# Designing a minibinder for a DUF1471 protein

The target is a DUF1471 domain-containing protein from Enterobacterales.

Target sequence: MRLKKFILPLLILGSYSVNSFAVRAVNSDEGLTKIGTISASGATTLSGLENRLALKAEERGASAYRIISAGGENRLYGVAVIYK

Starting minibinder: SEKARIIRKIERTLNRIERVLRTLERLAQDADVRAQVRAARDLYNDLKDAFKDGKKDPEFDLRVLLPAVRNTLKLLRIGVRELREYNAEQAANQ

Predicted complex (target, then binder):
Amino acid sequence: MRLKKFILPLLILGSYSVNSFAVRAVNSDEGLTKIGTISASGATTLSGLENRLALKAEERGASAYRIISAGGENRLYGVAVIYK
Amino acid sequence: SEKARIIRKIERTLNRIERVLRTLERLAQDADVRAQVRAARDLYNDLKDAFKDGKKDPEFDLRVLLPAVRNTLKLLRIGVRELREYNAEQAANQ
Repeated sequence: MRLKKFILPLLILGSYSVNSFAVRAVNSDEGLTKIGTISASGATTLSGLENRLALKAEERGASAYRIISAGGENRLYGVAVIYK
Repeated sequence: SEKARIIRKIERTLNRIERVLRTLERLAQDADVRAQVRAARDLYNDLKDAFKDGKKDPEFDLRVLLPAVRNTLKLLRIGVRELREYNAEQAANQ
């Protein structure tokens, strides 16, 4: 295989499973119309954070969200753009 | 006020992010690296938009945005170090 390529650390995000709700996580805004921005905090797991963000996106009438920042240690935070 | 302090901290951090992005853009040489740096600038623009929208939205917690921009800055600074090493390796292989 090819030798190691450069990977900018900021872009190393795990793939997200589309789950259960009408709202799905996406990694690209191609073909989508932005309708706003949401935030969530206080989750203890990544799945919990994603669930909180998905619920907020659904409450706003979005069909998709894209996490633009997530982090934390004991309490996770996330910021996402939402789309219709 | 506390809100004003948080807003000022976010603004300063966003300015630092932009300066680091300019450094990455100067260092990026091949097309793949330039594409990644463009993606990083798009994320920065998304954070700026989140800040602009969040200041006007009582449902948006600006306190979440502060660690978001701080983490972005941290990762971009790591990216500068790694890109410099990558460029040095590429130059040595020429």

All structures and effects on binding described here are computed, not measured.

## Mutant 1

What happens when the binder has valine in place of Ala40 and methionine in place of Ala68?

The pair is expected to reduce affinity, so the starting design remains the running best. Val40 packs against target Leu10 and Leu11, and Met68 extends alanine's contact with target Tyr77 to Ser69, Gly78 and Val79. However, binder Leu43 and Leu47 lose target Ile68, suggesting that the added bulk displaces existing packing.

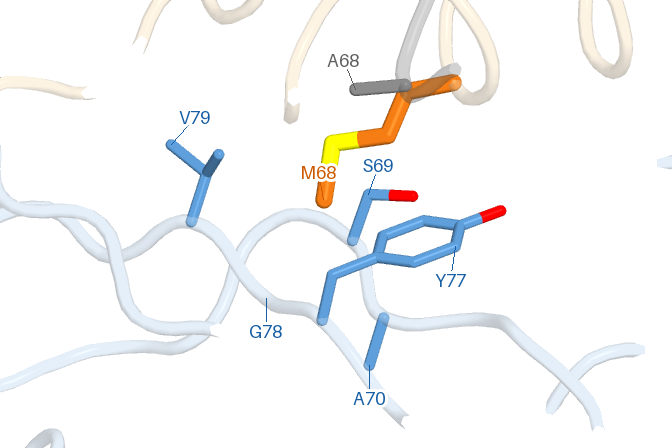
Methionine in place of Ala68 near target Ser69, Tyr77, Gly78 and Val79, with the old side chain gray, the new one orange and the target blue. Here and below, any dashes link polar atoms that lie close in one sampled model; the text goes by what most predictions agree on, which may be fewer bonds.

## Mutant 2

How does the binder fare with tryptophan in place of Ala39, asparagine in place of Asp53 and isoleucine in place of Glu82?

Predicted affinity is essentially unchanged, and the mutations are dropped. Position 39 trades target Leu11 for Leu10, while Ile82 packs against target Phe6. Neutral Asn53 loses the salt bridge to target Lys34, but binder Asp46 picks it up, perhaps compensating.

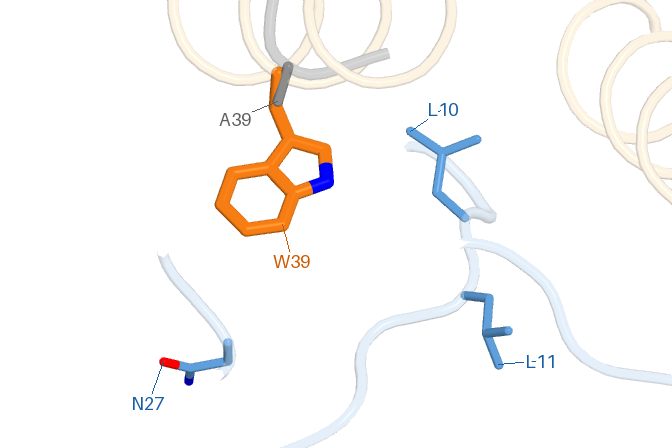
Tryptophan in place of Ala39, near target Leu10 and Leu11.

## Mutant 3

What follows from valine in place of Asp57, histidine in place of Phe60 and isoleucine in place of Leu83?

This mutant is expected to reduce affinity sharply and is discarded. It has no reliable modelled pose, so only the original contacts offer clues. Valine cannot keep Asp57's salt bridge to target Arg60, and polar histidine may poorly replace Phe60 against the target's strand residues Thr37, Ile38, Ser39 and Val79.

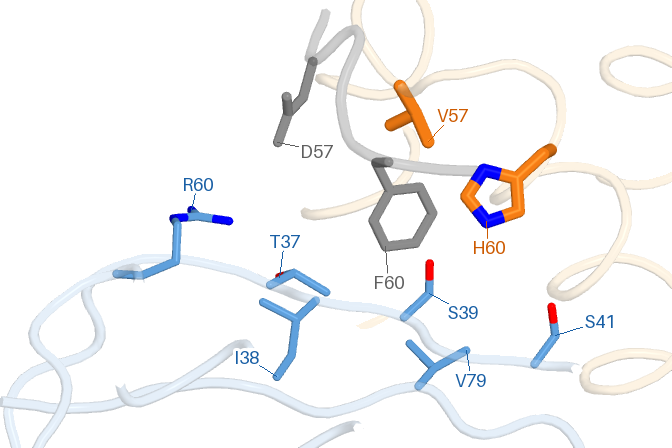
Histidine in place of Phe60 and valine in place of Asp57, overlaid on the earlier pose near target Thr37, Ser39, Arg60 and Val79.

## Mutant 4

What about glutamine in place of Asp61, histidine in place of Ala68 and leucine in place of Asn71?

A large reduction in affinity is expected, and none is kept. The binder's placement becomes uncertain. Asp61 and Asn71 only graze the target, whereas Ala68 rests against its Tyr77, where a histidine ring may not fit.

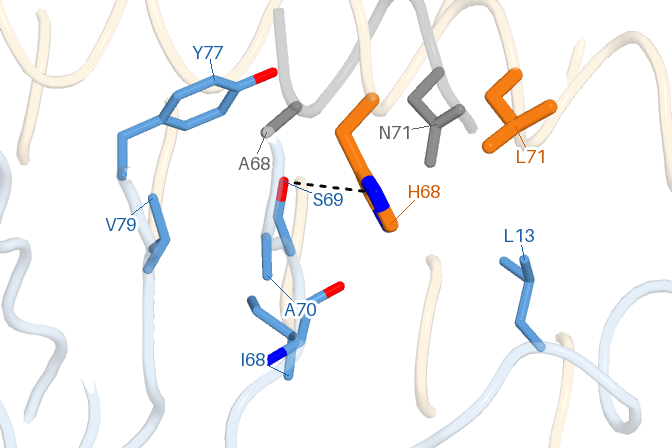
Histidine in place of Ala68 and leucine in place of Asn71, near target Ala70, Tyr77 and Val79.

## Mutant 5

Does arginine in place of Gln29, in a binder loop, matter?

It is expected to leave affinity about the same and is not adopted. Neither side chain contacts the target consistently, so the new charge has no evident partner. A backbone hydrogen bond appears between binder Asp61 and target Ser39, without clear benefit.

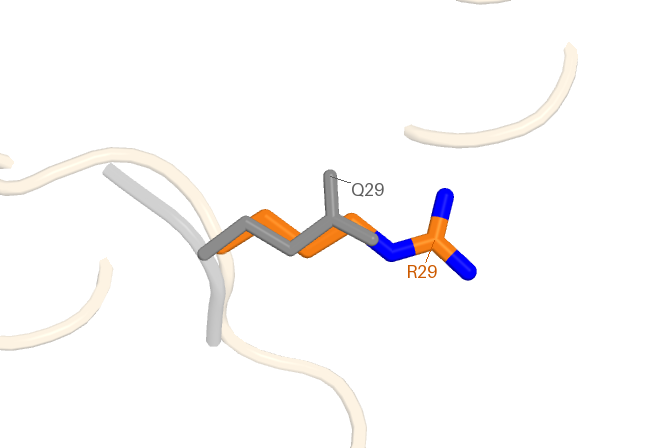
Arginine in place of Gln29, with no target residue close enough to draw.

## Mutant 6

What comes of glutamine in place of both Asp32 and Glu82, glutamate in place of Leu65 and aspartate in place of Asn71?

Together they are expected to reduce affinity and are set aside. No dependable pose emerges. Of the original residues, only Leu65 packs appreciably on the target, against Val79, making a charge at this hydrophobic contact a plausible liability.

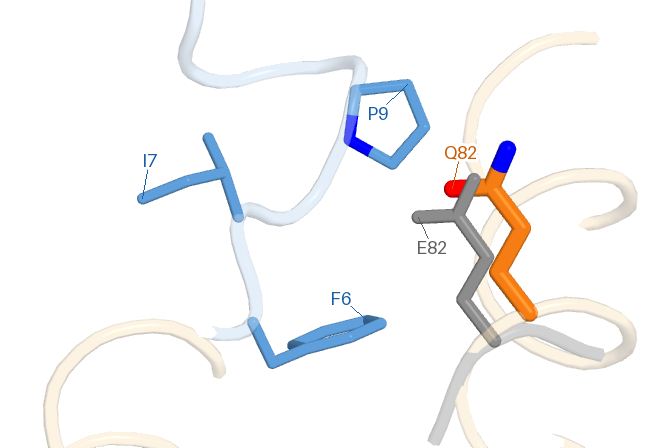
Glutamine in place of Glu82, near target Phe6, Ile7 and Pro9.

## Mutant 7

How do tryptophan in place of Phe60, phenylalanine in place of Val64 and arginine in place of Thr72 affect the binder?

The expected reduction in affinity is severe, and the running best stands. Phe60 and Val64 both lie against target Ser39, with Val64 also meeting Tyr77, while Thr72 touches target Leu10. Enlarging all three may crowd the interface, though the pose is too uncertain to confirm this.

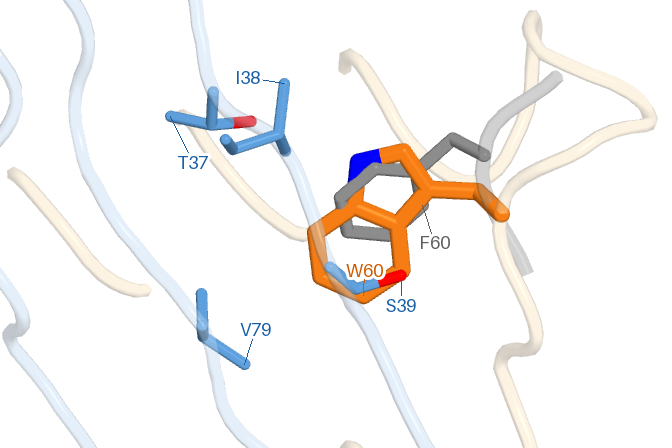
Tryptophan in place of Phe60, near target Thr37, Ile38, Ser39 and Val79.

## Mutant 8

What results from phenylalanine in place of Val33, methionine in place of Ala50, asparagine in place of Leu65 and serine in place of Ala68?

The combination is expected to reduce affinity greatly and is discarded. The originals pack against target Phe6, Thr37, Val79 and Tyr77, respectively. Two of these nonpolar side chains grow and two turn polar, and without a credible pose the cost cannot be apportioned.

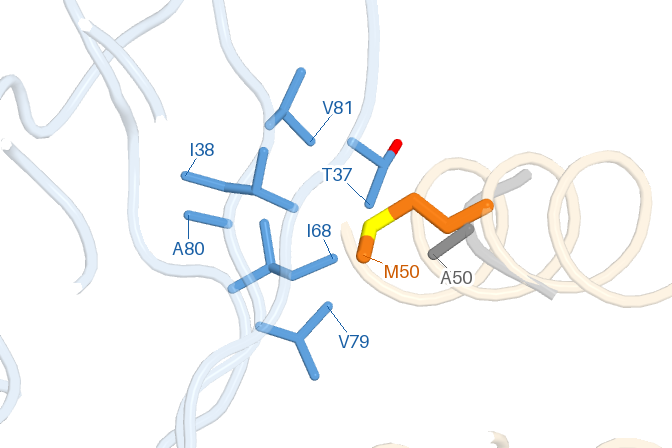
Methionine in place of Ala50, overlaid on the earlier pose near target Thr37, Ile68 and Val79.

## Mutant 9

What do lysine in place of Val64 and serine in place of Leu75, both in the binder's third helix, do?

Affinity is expected to fall steeply, so neither is retained. No convincing arrangement is found. Long, charged lysine probably suits valine's spot against target Ser39 and Tyr77 poorly, and serine may be too short to reach target Leu10 as leucine does.

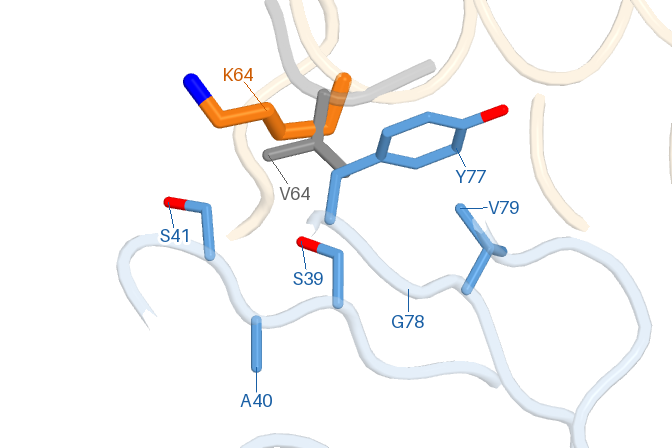
Lysine in place of Val64, near target Ser39, Tyr77 and Val79.

## Mutant 10

What is the effect of isoleucine in place of Asp46, tyrosine in place of Phe60 and valine in place of Pro67?

These mutations are expected to reduce affinity drastically and are dropped. The pose is unresolved, but isoleucine cannot retain Asp46's salt bridge to target Arg66. Tyrosine adds a hydroxyl that may not fit against the target's strands, and valine could disturb Pro67's packing and backbone hydrogen bond with target Tyr77.

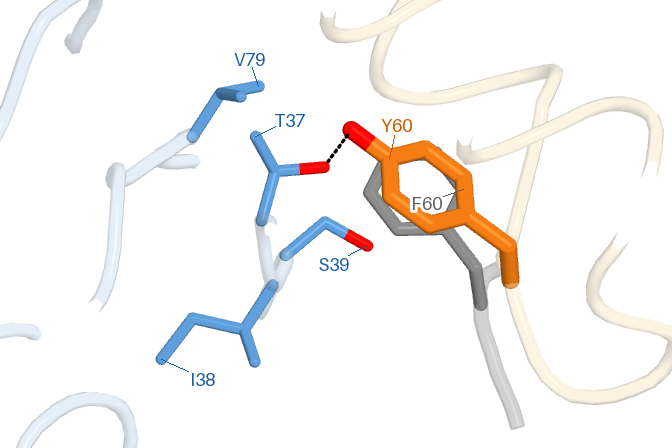
Tyrosine in place of Phe60, near target Thr37, Ile38, Ser39 and Val79.

## Mutant 11

What happens with leucine in place of Val33, alanine in place of Leu65, isoleucine in place of Ala68 and serine in place of Glu82?

Much reduced affinity is expected, and the starting design stays. Although the mutant cannot be placed reliably, alanine at 65 offers less surface to target Val79, and branched isoleucine may crowd target Tyr77. Every replacement for Ala68 is larger and accompanies a setback, though none is tested alone.

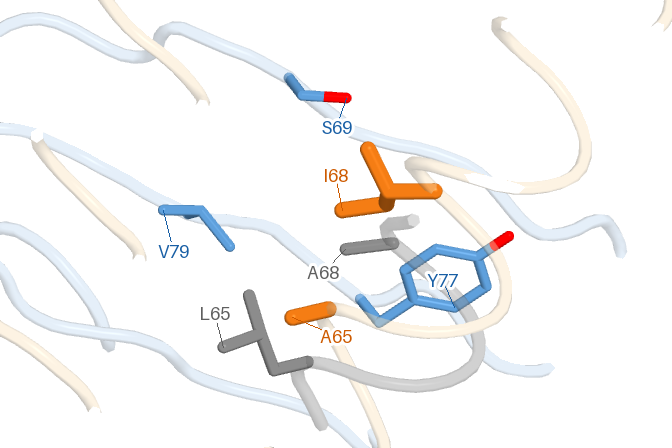
Isoleucine in place of Ala68 and alanine in place of Leu65, near target Ser69, Tyr77 and Val79.

## Mutant 12

How does alanine in place of Leu43, in the binder's second helix, perform?

Little change in affinity is expected, and it is not carried forward. The shorter side chain loses target Ile68 and only brushes Leu10. Leu43 thus seems dispensable, perhaps because new contacts compensate, including a hydrogen bond from binder Asp53 to target Thr37.

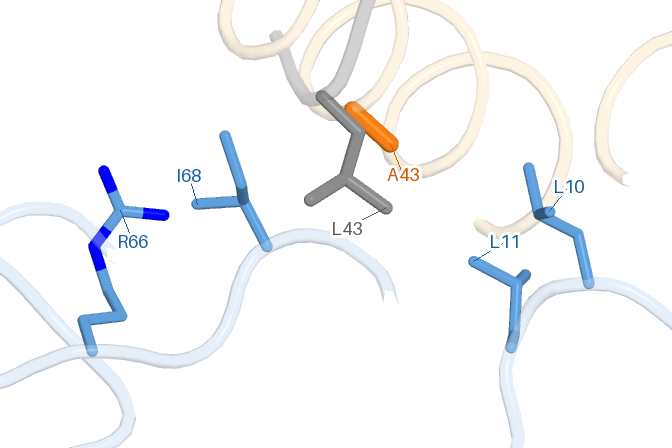
Alanine in place of Leu43, near target Leu10 and Ile68.

## Mutant 13

What about phenylalanine in place of Leu14 and glutamate in place of Leu75?

The pair is expected to enhance affinity and becomes the running best. Position 14 makes no lasting target contact before or after, Glu75 packs against target Leu10 as leucine did, and binder Leu24 loses its packing on target Leu8. These contacts do not explain the gain.

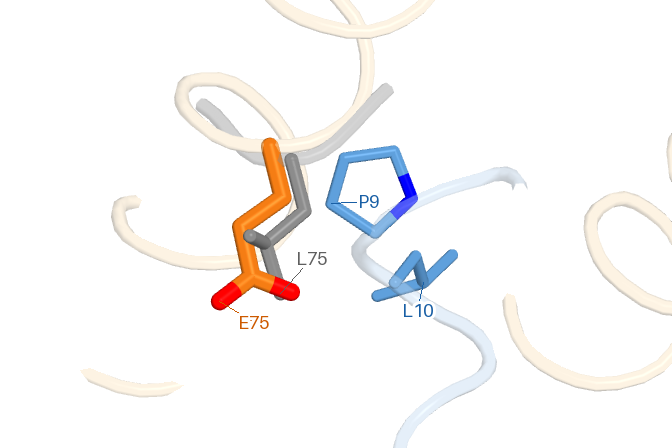
Glutamate in place of Leu75, near target Pro9 and Leu10.

## Mutant 14

What follows from tyrosine in place of Phe60, serine in place of Asp61, valine in place of Leu65 and phenylalanine in place of Tyr86?

The set is expected to reduce affinity heavily and is discarded. No trustworthy pose remains. Phe60 and Leu65 both cover target Val79, so altering them together may undo that packing. Every mutant replacing either fares poorly, always alongside other mutations.

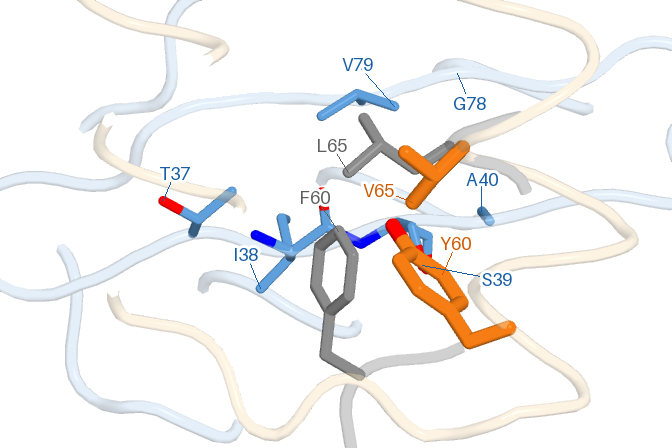
Tyrosine in place of Phe60 and valine in place of Leu65, overlaid on the earlier pose near target Thr37, Ser39 and Val79.

## Mutant 15

How does the binder respond to alanine in place of Leu24, valine in place of Asp32 and arginine in place of Asp42?

Enhanced affinity is expected, and all three join the running best. They scarcely touch the target, but the pose shifts. Binder Gln36 and Ala39 release target Leu11, while binder Asp53 hydrogen-bonds to target Thr37 and Asp61's backbone to target Ser39. Better seating on this strand may help, although each bond also appears in mutants that bring no gain.

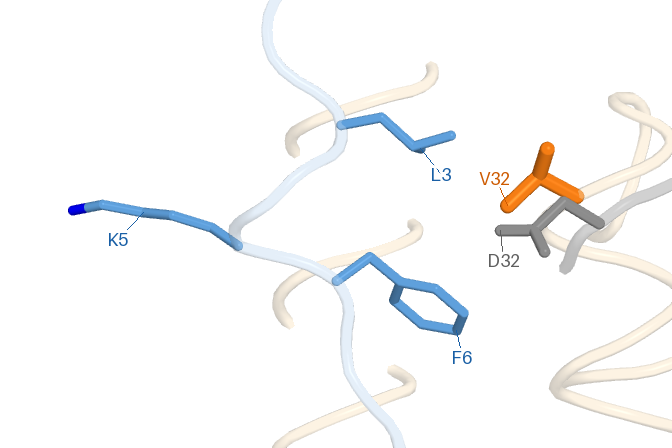
Valine in place of Asp32, near target Leu3, Lys5 and Phe6.

## Mutant 16

What comes of tyrosine in place of Asp46, serine in place of Asp57, isoleucine in place of Val80 and aspartate in place of Leu83?

They are expected to reduce affinity dramatically and are not kept. The pose is indeterminate. Losing two carboxylates forfeits the salt bridges to target Arg66 and Arg60, a likely cost, and charged Asp83 is a poor substitute for leucine against target Phe6.

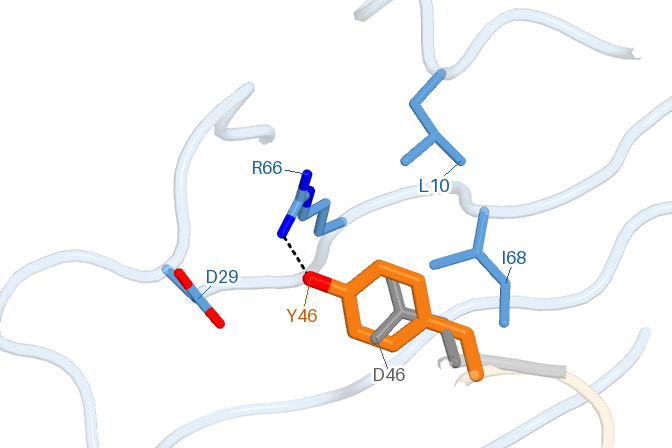
Tyrosine in place of Asp46, near target Arg66 and Ile68.

## Mutant 17

What does arginine in place of Pro67, in the binder's third helix, do?

This single mutation is expected to enhance affinity greatly and enters the running best. Arginine still packs against target Tyr77 and adds a hydrogen bond to the backbone of target Arg75. Its length and hydrogen-bond donors, which proline and the earlier valine lack, probably let it reach this target loop.

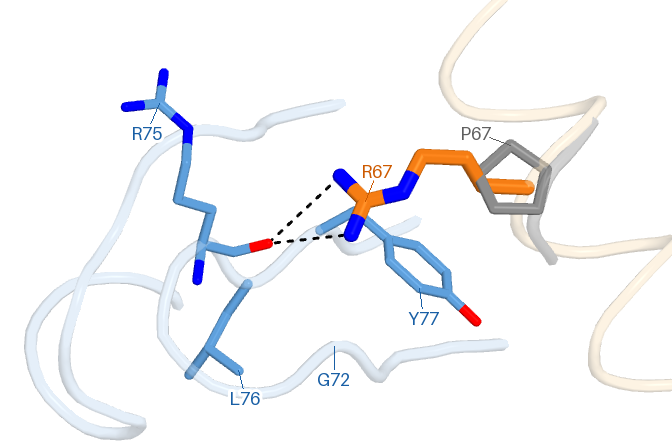
Arginine in place of Pro67, near target Gly72, Arg75 and Tyr77.

## Mutant 18

What results from alanine in place of both Thr13 and Val33, phenylalanine in place of Ala40 and threonine in place of Ile78?

The four are expected to enhance affinity, giving a new running best. None of the new residues holds a steady target contact. Position 33 gives up target Phe6, and binder Leu43 and Leu47 leave target Ile68, so the contacts leave the improvement unexplained.

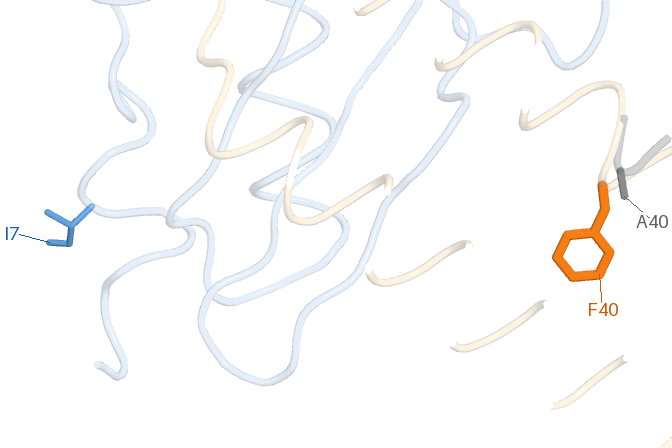
Phenylalanine in place of Ala40, near target Ile7.

## Mutant 19

What is the effect of leucine in place of Val64?

It is expected to reduce affinity sharply, so valine stays. Leucine keeps target Ser39 but trades Tyr77 for Ala40 and Ser41. Binder Arg67 loses its hydrogen bond to target Arg75, and Ala68 loses target Tyr77. One extra carbon apparently unseats the neighbouring contacts, consistent with the setbacks involving the larger phenylalanine and lysine here.

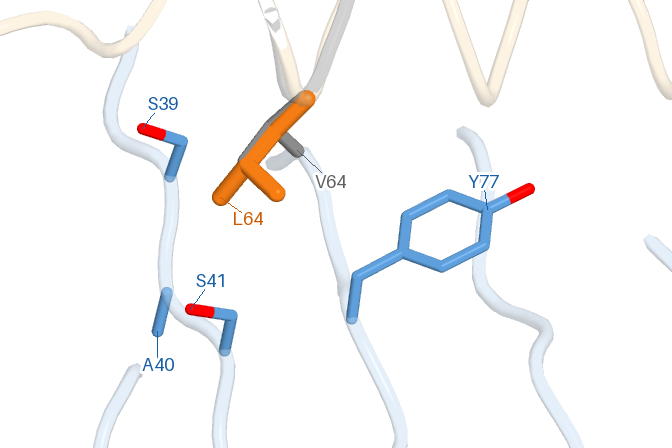
Leucine in place of Val64, with the old binder overlaid on the new pose near target Ser39, Ala40, Ser41 and Tyr77.

## What this target wants

Mutant 18 is the overall best, combining the mutations of mutants 13, 15, 17 and 18. It has a confidently modelled interface and is expected to enhance affinity greatly over the starting design.

Final minibinder: SEKARIIRKIERAFNRIERVLRTAERLAQDAVARAQVRAFRRLYNDLKDAFKDGKKDPEFDLRVLLRAVRNTLKELRTGVRELREYNAEQAANQ

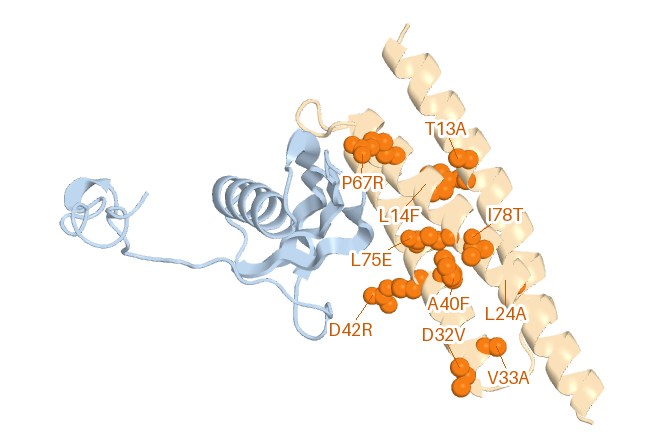
The final complex, with the target pale blue, the binder pale orange and side chains that differ from the start as orange spheres.

The predictions favor a close fit to the target's strands: binder Phe60 over Thr37, Ile38, Ser39 and Val79, compact Val64 against Ser39 and Tyr77, and small Ala68 beside Tyr77. Binder Arg67 packs on the same tyrosine while hydrogen-bonding to the target's Arg75 backbone, and binder Asp61's backbone bonds to target Ser39. Positions 64 and 67 have the clearest evidence, from single mutations.

Around this core, the predictions favor acidic side chains, with binder Asp46, Asp53 and Asp57 pairing with target Arg66, Lys34 and Arg60, respectively. Asp53 seems the most replaceable. Early contacts with target Phe6 through Leu11 are absent from the final interface and appear optional.

The predictions argue against extra bulk at binder position 64 and, less directly, against enlarging Ala68, replacing Phe60 or Leu65, or removing the charges at 46 and 57.